# Side-chain replacements in a nanobody against a plasmid stabilization protein

The target is a plasmid stabilization protein from Gammaproteobacteria: MSLSINILRGAEQDLNDLKKYLLREFSVGAWQNSYQLIKQGLAQISSFPESGSIPPELEHLGFSNYKQIIVGKNRIIYELNNAAIYVHIICDVRRDMPTLLNKRLFLS

The starting nanobody, numbered sequentially along its chain: QVQLQESGGGLVQAGGSLRLSCAASGSISSFQSVGWYRQAPGKLRELVAAIFSDGTTGYADSVKGRFTISRDNAKNTVYLQMNSLKAEDTAVYYCNADPFDLTNINNYWGQGTQVTVSS

Modelled complex:
């Protein structure tokens, strides 16, 4: 049985920002391809929630319930608990993660 | 379950115009995108134009400046206005709707409408 996925407000905004960036800097095809890969990644997370890895930026902090997967040029950072999956971040793999993670996981 | 029905295809001379319509059996304002793809014989299907839930639009480079996508939410219909048509625009044109459900990888497709541009 697949776990439910909850897309948090920050991750919804990340997806909108990615759309705007890709449409401006690349193409409508690039955005649609990235969106489909993100959907496929979320389906993978729902079926195999333990298959993600610990984000390197969190490795030294001991947060074992946060995981990531890479889909195309983006990473999806999610929280796994007993009942559900919470998607916190969807961003380019090259993004400056310490500031974003602090804002999304600790200050909000 | 949303069903999509394309119309407006046909035969047109180069330089001419056509307007394609995609009528949906349900609300189109709730989709992440509604778009037009085209496929010529022996070619891969390619995305031509899309309109997104926030009203932004995107176009393939090959059609920018000549094609315009628009929607009418009250009629649950998306339009593709095709101007300055060229022989290379000849293809079957398909409407596609991509739902907001991020865990559903399936999209909705119409049956297609033939556009033939004669020189």
């Amino acid at each position: 049985m697949s776990l439910s996925i909850n897309i948090l407000r920050g991750a919804e905004q990340d997806l909108n920002d990615l759309k705007k960036y890709l449409l401006r800097e690349f193409s409508v095809g690039a955005w649609q391809n990235s969106y489909q890969l993100i959907k496929q990644g979320l389906a993978q997370i729902s079926s195999f929630p333990e298959s993600g890895s610990i984000p390197p930026e969190l490795e030294h902090l001991g947060f074992s319930n946060y995981k990531q997967i890479i889909v195309g040029k983006n990473r999806i950072i999610y929280e796994l608990n007993n009942a559900a999956i919470y998607v916190h971040i969807i961003c380019d793999v090259r993004r400056d993660m310490p500031t974003l993670l602090n804002k999304r996981l600790f200050l909000s | 379950q949303v069903q999509l029905q394309e119309s407006g295809g046909g035969l047109v001379q180069a330089g001419g115009s056509l307007r394609l319509s995609c009528a949906a059996s349900g609300s189109i304002s709730s989709f992440q995108s509604v778009g037009w793809y085209r496929q010529a014989p022996g070619k891969l299907r390619e995305l031509v134009a899309a309109i997104f839930s926030d009203g932004t639009t995107g176009y393939a480079d090959s059609v920018k400046g000549r094609f315009t996508i628009s929607r009418d939410n009250a009629k649950n219909t998306v339009y593709l206005q095709m101007n300055s048509l060229k022989a290379e625009d000849t293809a079957v044109y398909y409407c596609n709707a991509d739902p907001f459900d991020l865990t559903n990888i399936n999209n909705y497709w119409g049956q297609g409408t033939q556009v033939t541009v004669s020189s």

All structures and binding changes described here were predicted computationally, not observed experimentally.

## 1. Positions 32 and 105

The first trial changed the nanobody's glutamine 32 to tyrosine and isoleucine 105 to threonine. In CDR1, the glutamine had hydrogen-bonded to target Trp31 and Gln32 and rested against Tyr35. In CDR3, Ile105 had packed against target Lys39 and Gln40.

Put simply, the pair was predicted to make the nanobody stick more tightly, and it became the baseline. Tyr32 lay against target Trp31 and Tyr35, while Thr105 found no consistent partner. Aromatic packing may have outweighed the lost hydrogen bonds, though neither replacement was tested alone.

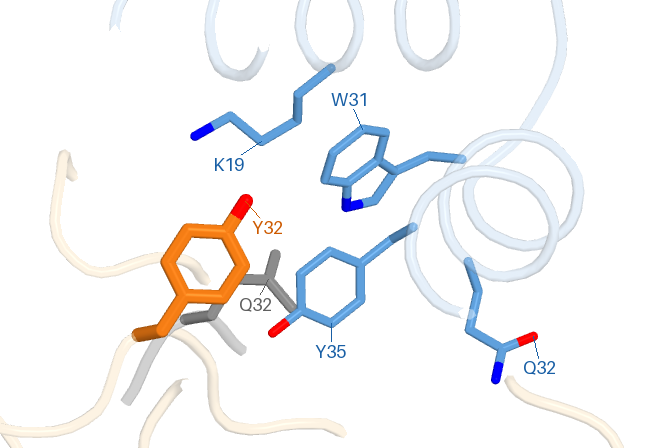
Glutamine 32 to tyrosine beside target Trp31, Gln32 and Tyr35, with the old side chain gray, the new one orange and target residues blue. In every panel, a dashed line is a polar contact in that particular model; only those that persist from model to model count as bonds in the text.

## 2. Position 107

Asparagine 107 to glutamine lengthened a CDR3 side chain that had only grazed target Lys39.

The thing to know about this replacement is that it strengthened the modelled interaction and was carried forward. Gln107 merely brushed target Gln36, but new hydrogen bonds joined binder Asp98 to target Gln32, and the binder's Pro99 backbone to target Tyr35 and Lys39. The benefit may have come indirectly, through a resettled loop.

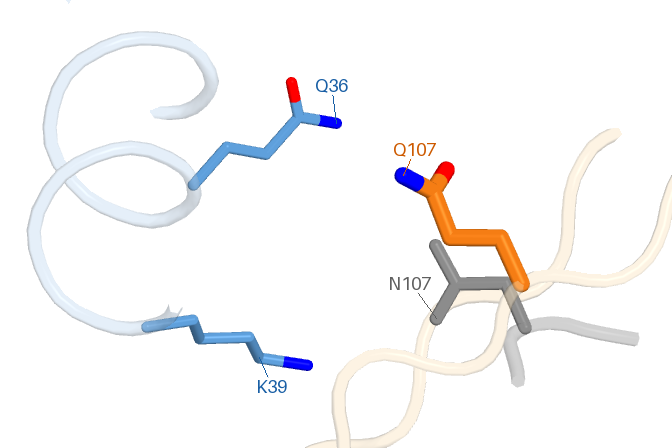
Asparagine 107 to glutamine, with target Gln36 and Lys39.

## 3. Position 59

Tyrosine 59 to phenylalanine removed a hydroxyl from a CDR2 residue in faint contact with target Val28.

Predicted binding was about the same, so the baseline kept tyrosine. Phe59 met target Val28 just as lightly, suggesting that the hydroxyl contributed little.

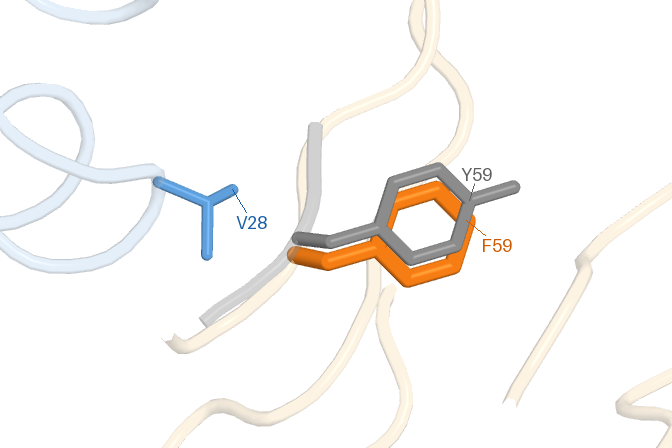
Tyrosine 59 to phenylalanine, with target Val28.

## 4. Position 98

Aspartate 98 to arginine reversed a charge in CDR3. The aspartate had formed a salt bridge with target Lys39 and a hydrogen bond with target Gln32.

Predicted affinity turned out far lower, and the replacement was dropped. No reliable bound arrangement emerged. Arginine probably sacrificed the salt bridge while bringing a repelling charge toward the lysine.

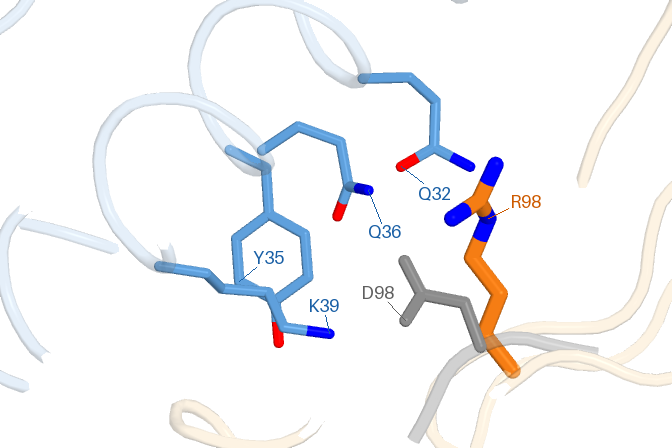
Aspartate 98 to arginine, with target Gln32, Tyr35, Gln36 and Lys39.

## 5. Positions 105 and 107

Threonine 105 to valine and glutamine 107 to phenylalanine made CDR3 more hydrophobic. In the baseline, Thr105 now leaned on target Lys39, and Gln107 skimmed target Gln36.

The model had this variant holding on much less tightly, so it was set aside. Val105 packed against target Lys39 and Gln40, and Phe107 against target Gln32 and Gln36, but the hydrogen bonds gained in trial 2 disappeared. Nonpolar groups may have been a poor match for this polar stretch of helix.

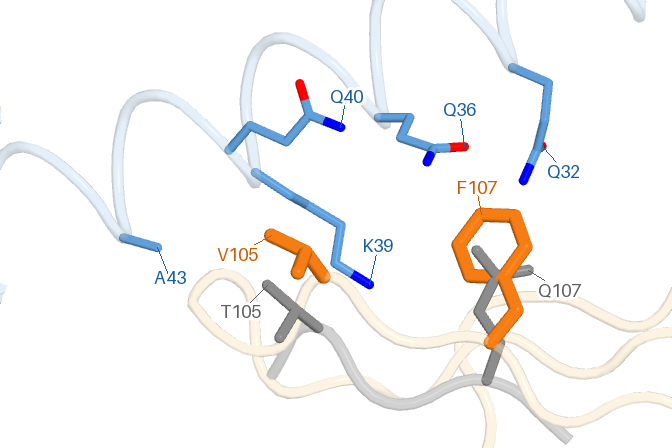
Threonine 105 to valine and glutamine 107 to phenylalanine, with target Gln32, Gln36, Lys39 and Gln40.

## 6. Position 50

Alanine 50 to tyrosine enlarged a CDR2 residue that had just reached target Val28.

This greatly weakened the predicted interaction, and alanine stayed. The complex could not be modelled with confidence, perhaps because there was too little room for a ring.

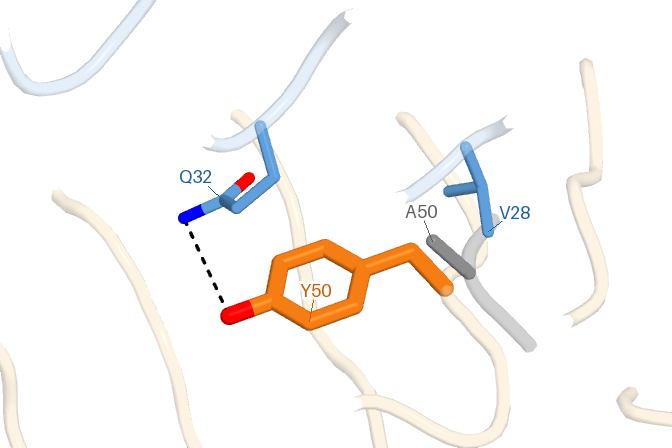
Alanine 50 to tyrosine, with target Val28 and Gln32.

## 7. Positions 56 and 99

This trial combined threonine 56 to arginine in CDR2 with proline 99 to aspartate in CDR3. Thr56 had grazed target Lys19, and the Pro99 backbone had hydrogen-bonded to target Tyr35 and Lys39.

The computed change in binding was a large decrease, leaving the baseline in place. The nanobody's placement became uncertain. Repulsion between the arginine and target Lys19, or a looser loop without proline, could have been responsible.

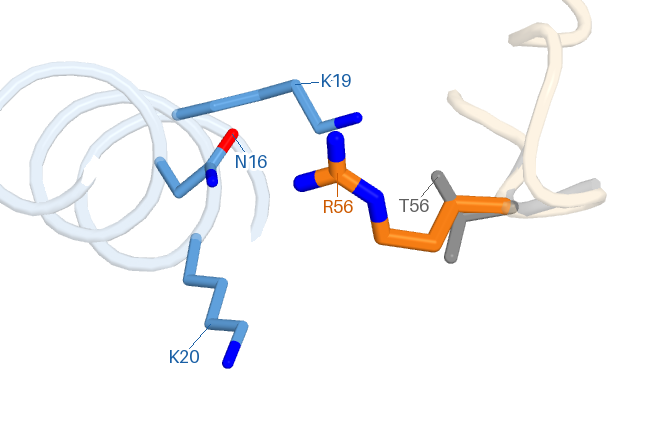
Threonine 56 to arginine, overlaid on the baseline pose, with target Asn16, Lys19 and Lys20.

## 8. Position 102

Leucine 102 to asparagine altered a CDR3 residue nestled among target Ile7, Leu15, Tyr35 and Leu42.

Affinity following this replacement was predicted to be much lower, and leucine was retained. The nanobody shifted, and Asn102 scarcely reached target Ile7. A small polar amide likely could not cover this largely hydrophobic patch.

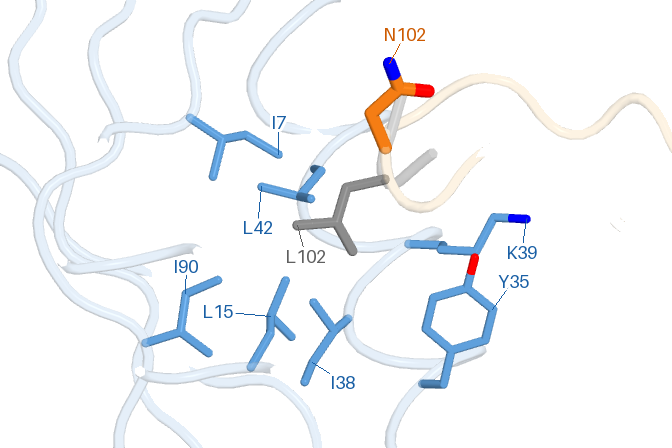
Leucine 102 to asparagine, with target Ile7, Leu15, Tyr35 and Leu42.

## 9. Positions 56 and 100

Threonine 56 to asparagine accompanied phenylalanine 100 to valine in CDR3. Both original residues had been marginal, Thr56 near target Lys19 and Phe100 near target Asn16 and Tyr35.

In short, the pair was expected to loosen binding greatly and was not kept. Asn56 stayed marginal, Val100 made no lasting contact, and binder Pro99 and Asp101 lost their backbone hydrogen bonds to the target. Phe100 may have supported the loop's shape, although its effect was not isolated.

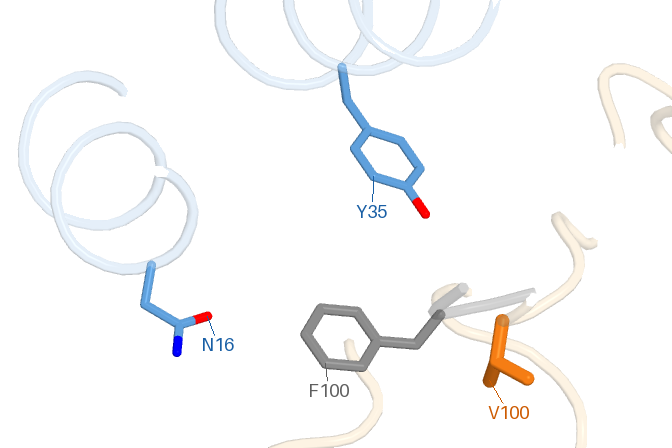
Phenylalanine 100 to valine, with target Asn16 and Tyr35.

## 10. Position 99

Proline 99 to glutamate revisited the residue whose backbone had bonded to target Tyr35 and Lys39.

The replacement weakened the computed interaction, so proline remained. Glu99 only brushed target Tyr35, and binder Asp98, Asp101 and Asn104 lost hydrogen bonds to the target, despite new ones forming outside CDR3. Proline's rigidity may have helped position its neighbors.

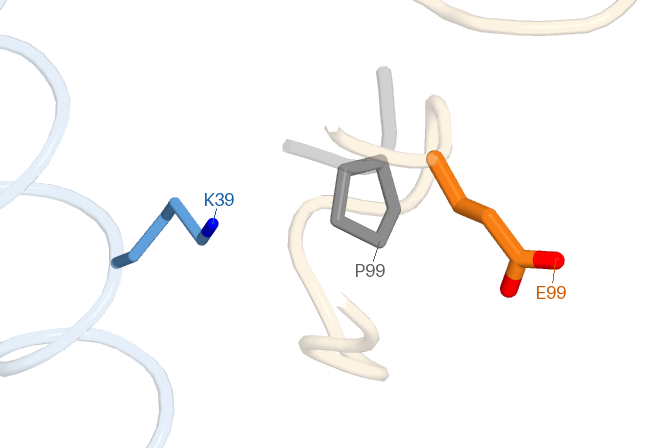
Proline 99 to glutamate, with target Lys39.

## 11. Position 98

Aspartate 98 to proline removed the carboxylate that had engaged target Gln32 and Lys39.

Modelled binding fell sharply, and the baseline stood. No convincing complex was found. Together with trial 4, this suggested a need for negative charge here, though proline might also have distorted the backbone.

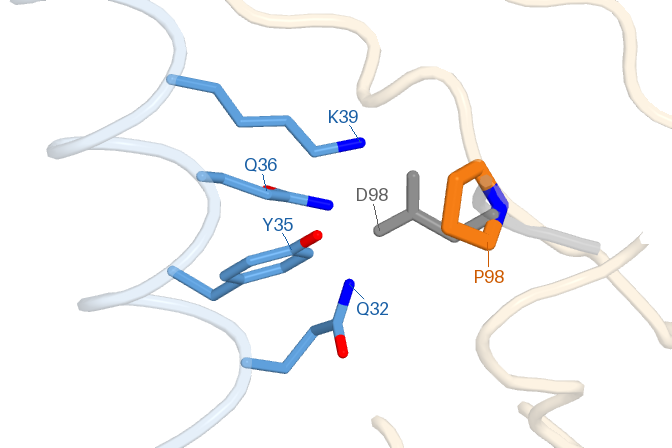
Aspartate 98 to proline, overlaid on the baseline pose, with target Gln32, Tyr35, Gln36 and Lys39.

## 12. Positions 54 and 102

Aspartate 54 to glutamate in CDR2 came with leucine 102 to phenylalanine. Asp54 had formed a salt bridge with target Lys19, while Leu102 had covered the hydrophobic patch.

Predicted affinity came out lower, and neither replacement was adopted. Glu54 preserved the salt bridge. Phe102 packed against target Lys39 and Leu42 but missed Ile7, Leu15 and Tyr35, making a poorly fitting ring the likelier, though unproven, cause.

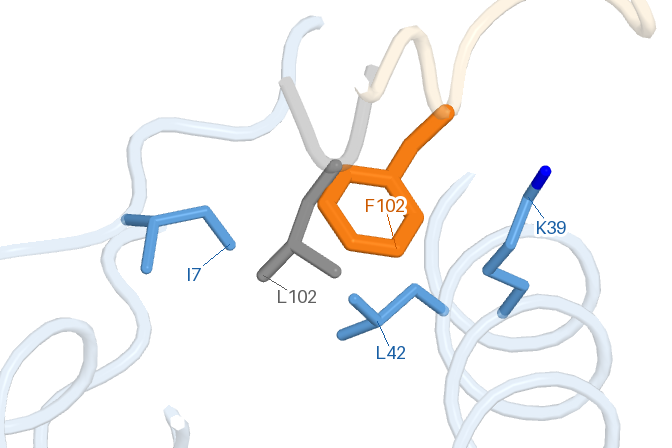
Leucine 102 to phenylalanine, with the baseline binder overlaid on the new pose, beside target Ile7, Lys39 and Leu42.

## 13. Positions 52 and 54

Phenylalanine 52 to methionine joined aspartate 54 to glutamate in CDR2. Phe52 had packed against target Lys19, Leu23, Val28 and Trp31, with Asp54 pairing with the same lysine.

Put simply, the model expected a much weaker grip, and the pair was discarded. It produced no dependable binding geometry. Since Glu54 had kept its salt bridge in trial 12, suspicion fell mainly on exchanging a flat ring for a flexible chain.

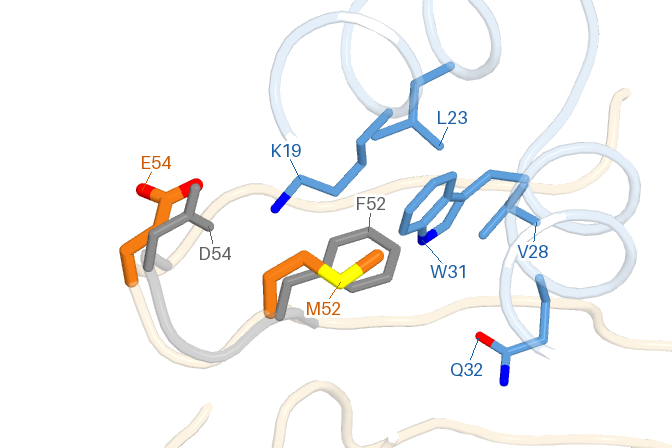
Phenylalanine 52 to methionine and aspartate 54 to glutamate, overlaid on the baseline pose, with target Lys19, Leu23, Val28 and Trp31.

## 14. Positions 98 and 102

Aspartate 98 to glutamate was paired with leucine 102 to histidine. Asp98 had engaged target Gln32 and Lys39, and Leu102 had contacted target Ile7, Leu15, Tyr35 and Leu42.

Together they strengthened the predicted interaction and became the new baseline. Glu98 kept the aspartate's contacts, adding a hydrogen bond to target Gln36 and packing against Tyr35. His102 still packed against target Ile7, Leu15 and Tyr35, and hydrogen-bonded to Glu12 and Tyr35. Longer reach and a compact polar ring plausibly both helped, but their contributions were not separated. The backbone bonds from binder Pro99 and Asp101 vanished, so these were apparently dispensable.

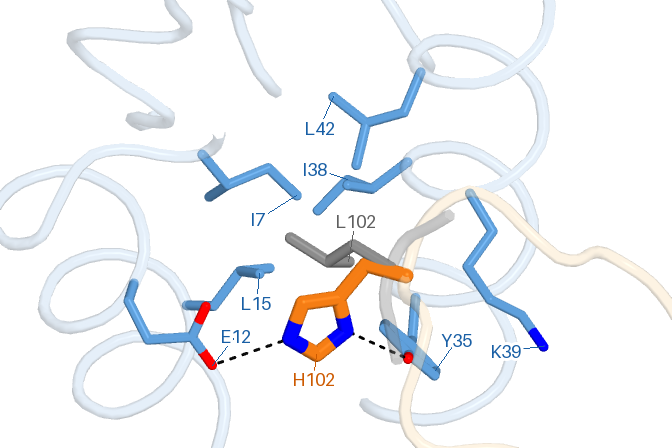
Leucine 102 to histidine, with target Ile7, Glu12, Leu15 and Tyr35.

## 15. Positions 102 and 105

Histidine 102 to arginine and threonine 105 to glutamate introduced opposite charges into CDR3. His102 had bridged the hydrophobic patch and target Glu12, while Thr105 had rested on target Lys39 and Gln40.

The predicted change was a steep decrease in binding, and the baseline held. With no trustworthy pose, the cause remained unclear, though burying arginine among hydrophobic residues could have been costly.

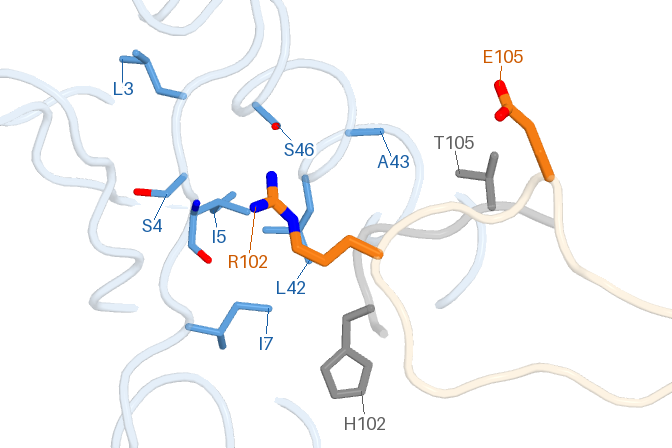
Histidine 102 to arginine and threonine 105 to glutamate, overlaid on the baseline pose, with target Ile5, Ile7, Leu42 and Ala43.

## 16. Positions 100 and 103

This CDR3 trial made phenylalanine 100 to glutamine and threonine 103 to tryptophan. Phe100 had lacked a stable target partner, whereas Thr103 had packed against target Ile5 and Leu42.

Computed affinity turned out far lower, so both original residues stayed. The model could not settle on a complex. Tryptophan may have been too bulky, or the loop may have needed Phe100.

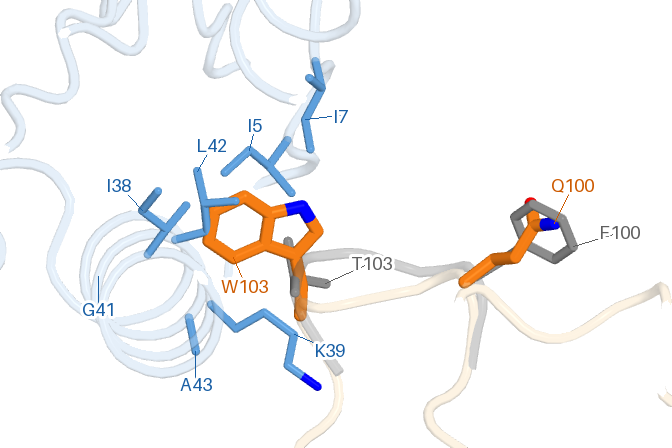
Threonine 103 to tryptophan and phenylalanine 100 to glutamine, overlaid on the baseline pose, with target Ile5, Ile7 and Leu42.

## 17. Positions 32 and 52

Tyrosine 32 to histidine came with phenylalanine 52 to proline. Tyr32 had lain against target Trp31 and Tyr35, and Phe52 against target Lys19, Leu23 and Trp31.

The pair was predicted to make the nanobody stick far less tightly and was rejected. No credible docking emerged. Both replacements probably reduced packing around target Trp31, and proline may also have strained CDR2.

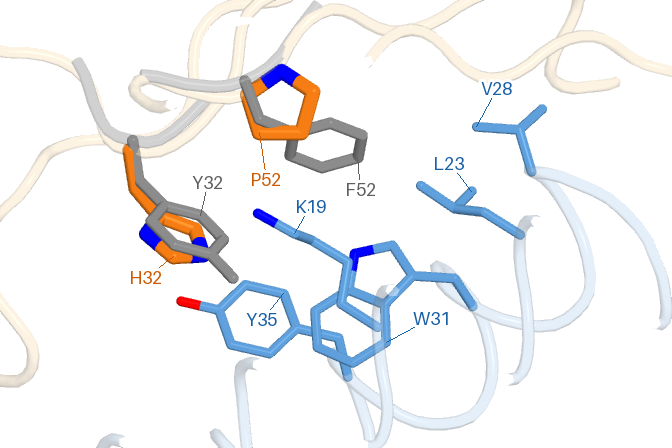
Tyrosine 32 to histidine and phenylalanine 52 to proline, overlaid on the baseline pose, with target Lys19, Leu23, Trp31 and Tyr35.

## The resulting design

The best design came from trial 14, carrying Tyr32, Glu98, His102, Thr105 and Gln107. It was predicted to bind far better than the start, with moderate confidence in the interface.

Its sequence: QVQLQESGGGLVQAGGSLRLSCAASGSISSFYSVGWYRQAPGKLRELVAAIFSDGTTGYADSVKGRFTISRDNAKNTVYLQMNSLKAEDTAVYYCNAEPFDHTNTNQYWGQGTQVTVSS

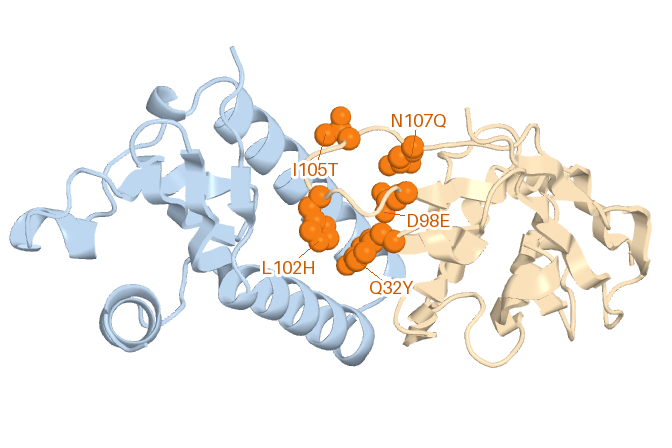
The final complex, with the target pale blue, the nanobody pale orange and side chains differing from the start as orange spheres.

## What this target asked of a binder

The predictions favored a mostly helical site, gripped through aromatic packing and paired charges. Binder Tyr32 and Phe52 covered target Trp31 and its neighbors, while acidic residues at binder positions 54 and 98 met target Lys19 and Lys39. Position 102 appeared to need a medium-sized side chain reaching target Ile7, Leu15 and Tyr35, with histidine also bonding to Glu12.

Around these, the model favored a small residue at binder position 50, proline at 99, and polar Thr105 and Gln107 beside target Gln36, Lys39 and Gln40. It disfavored bulk at 50, loss of the acid at 98 and a small amide at 102. Paired replacements also cautioned, less conclusively, against removing Phe52 or Phe100, enlarging Thr103, or making positions 105 and 107 hydrophobic.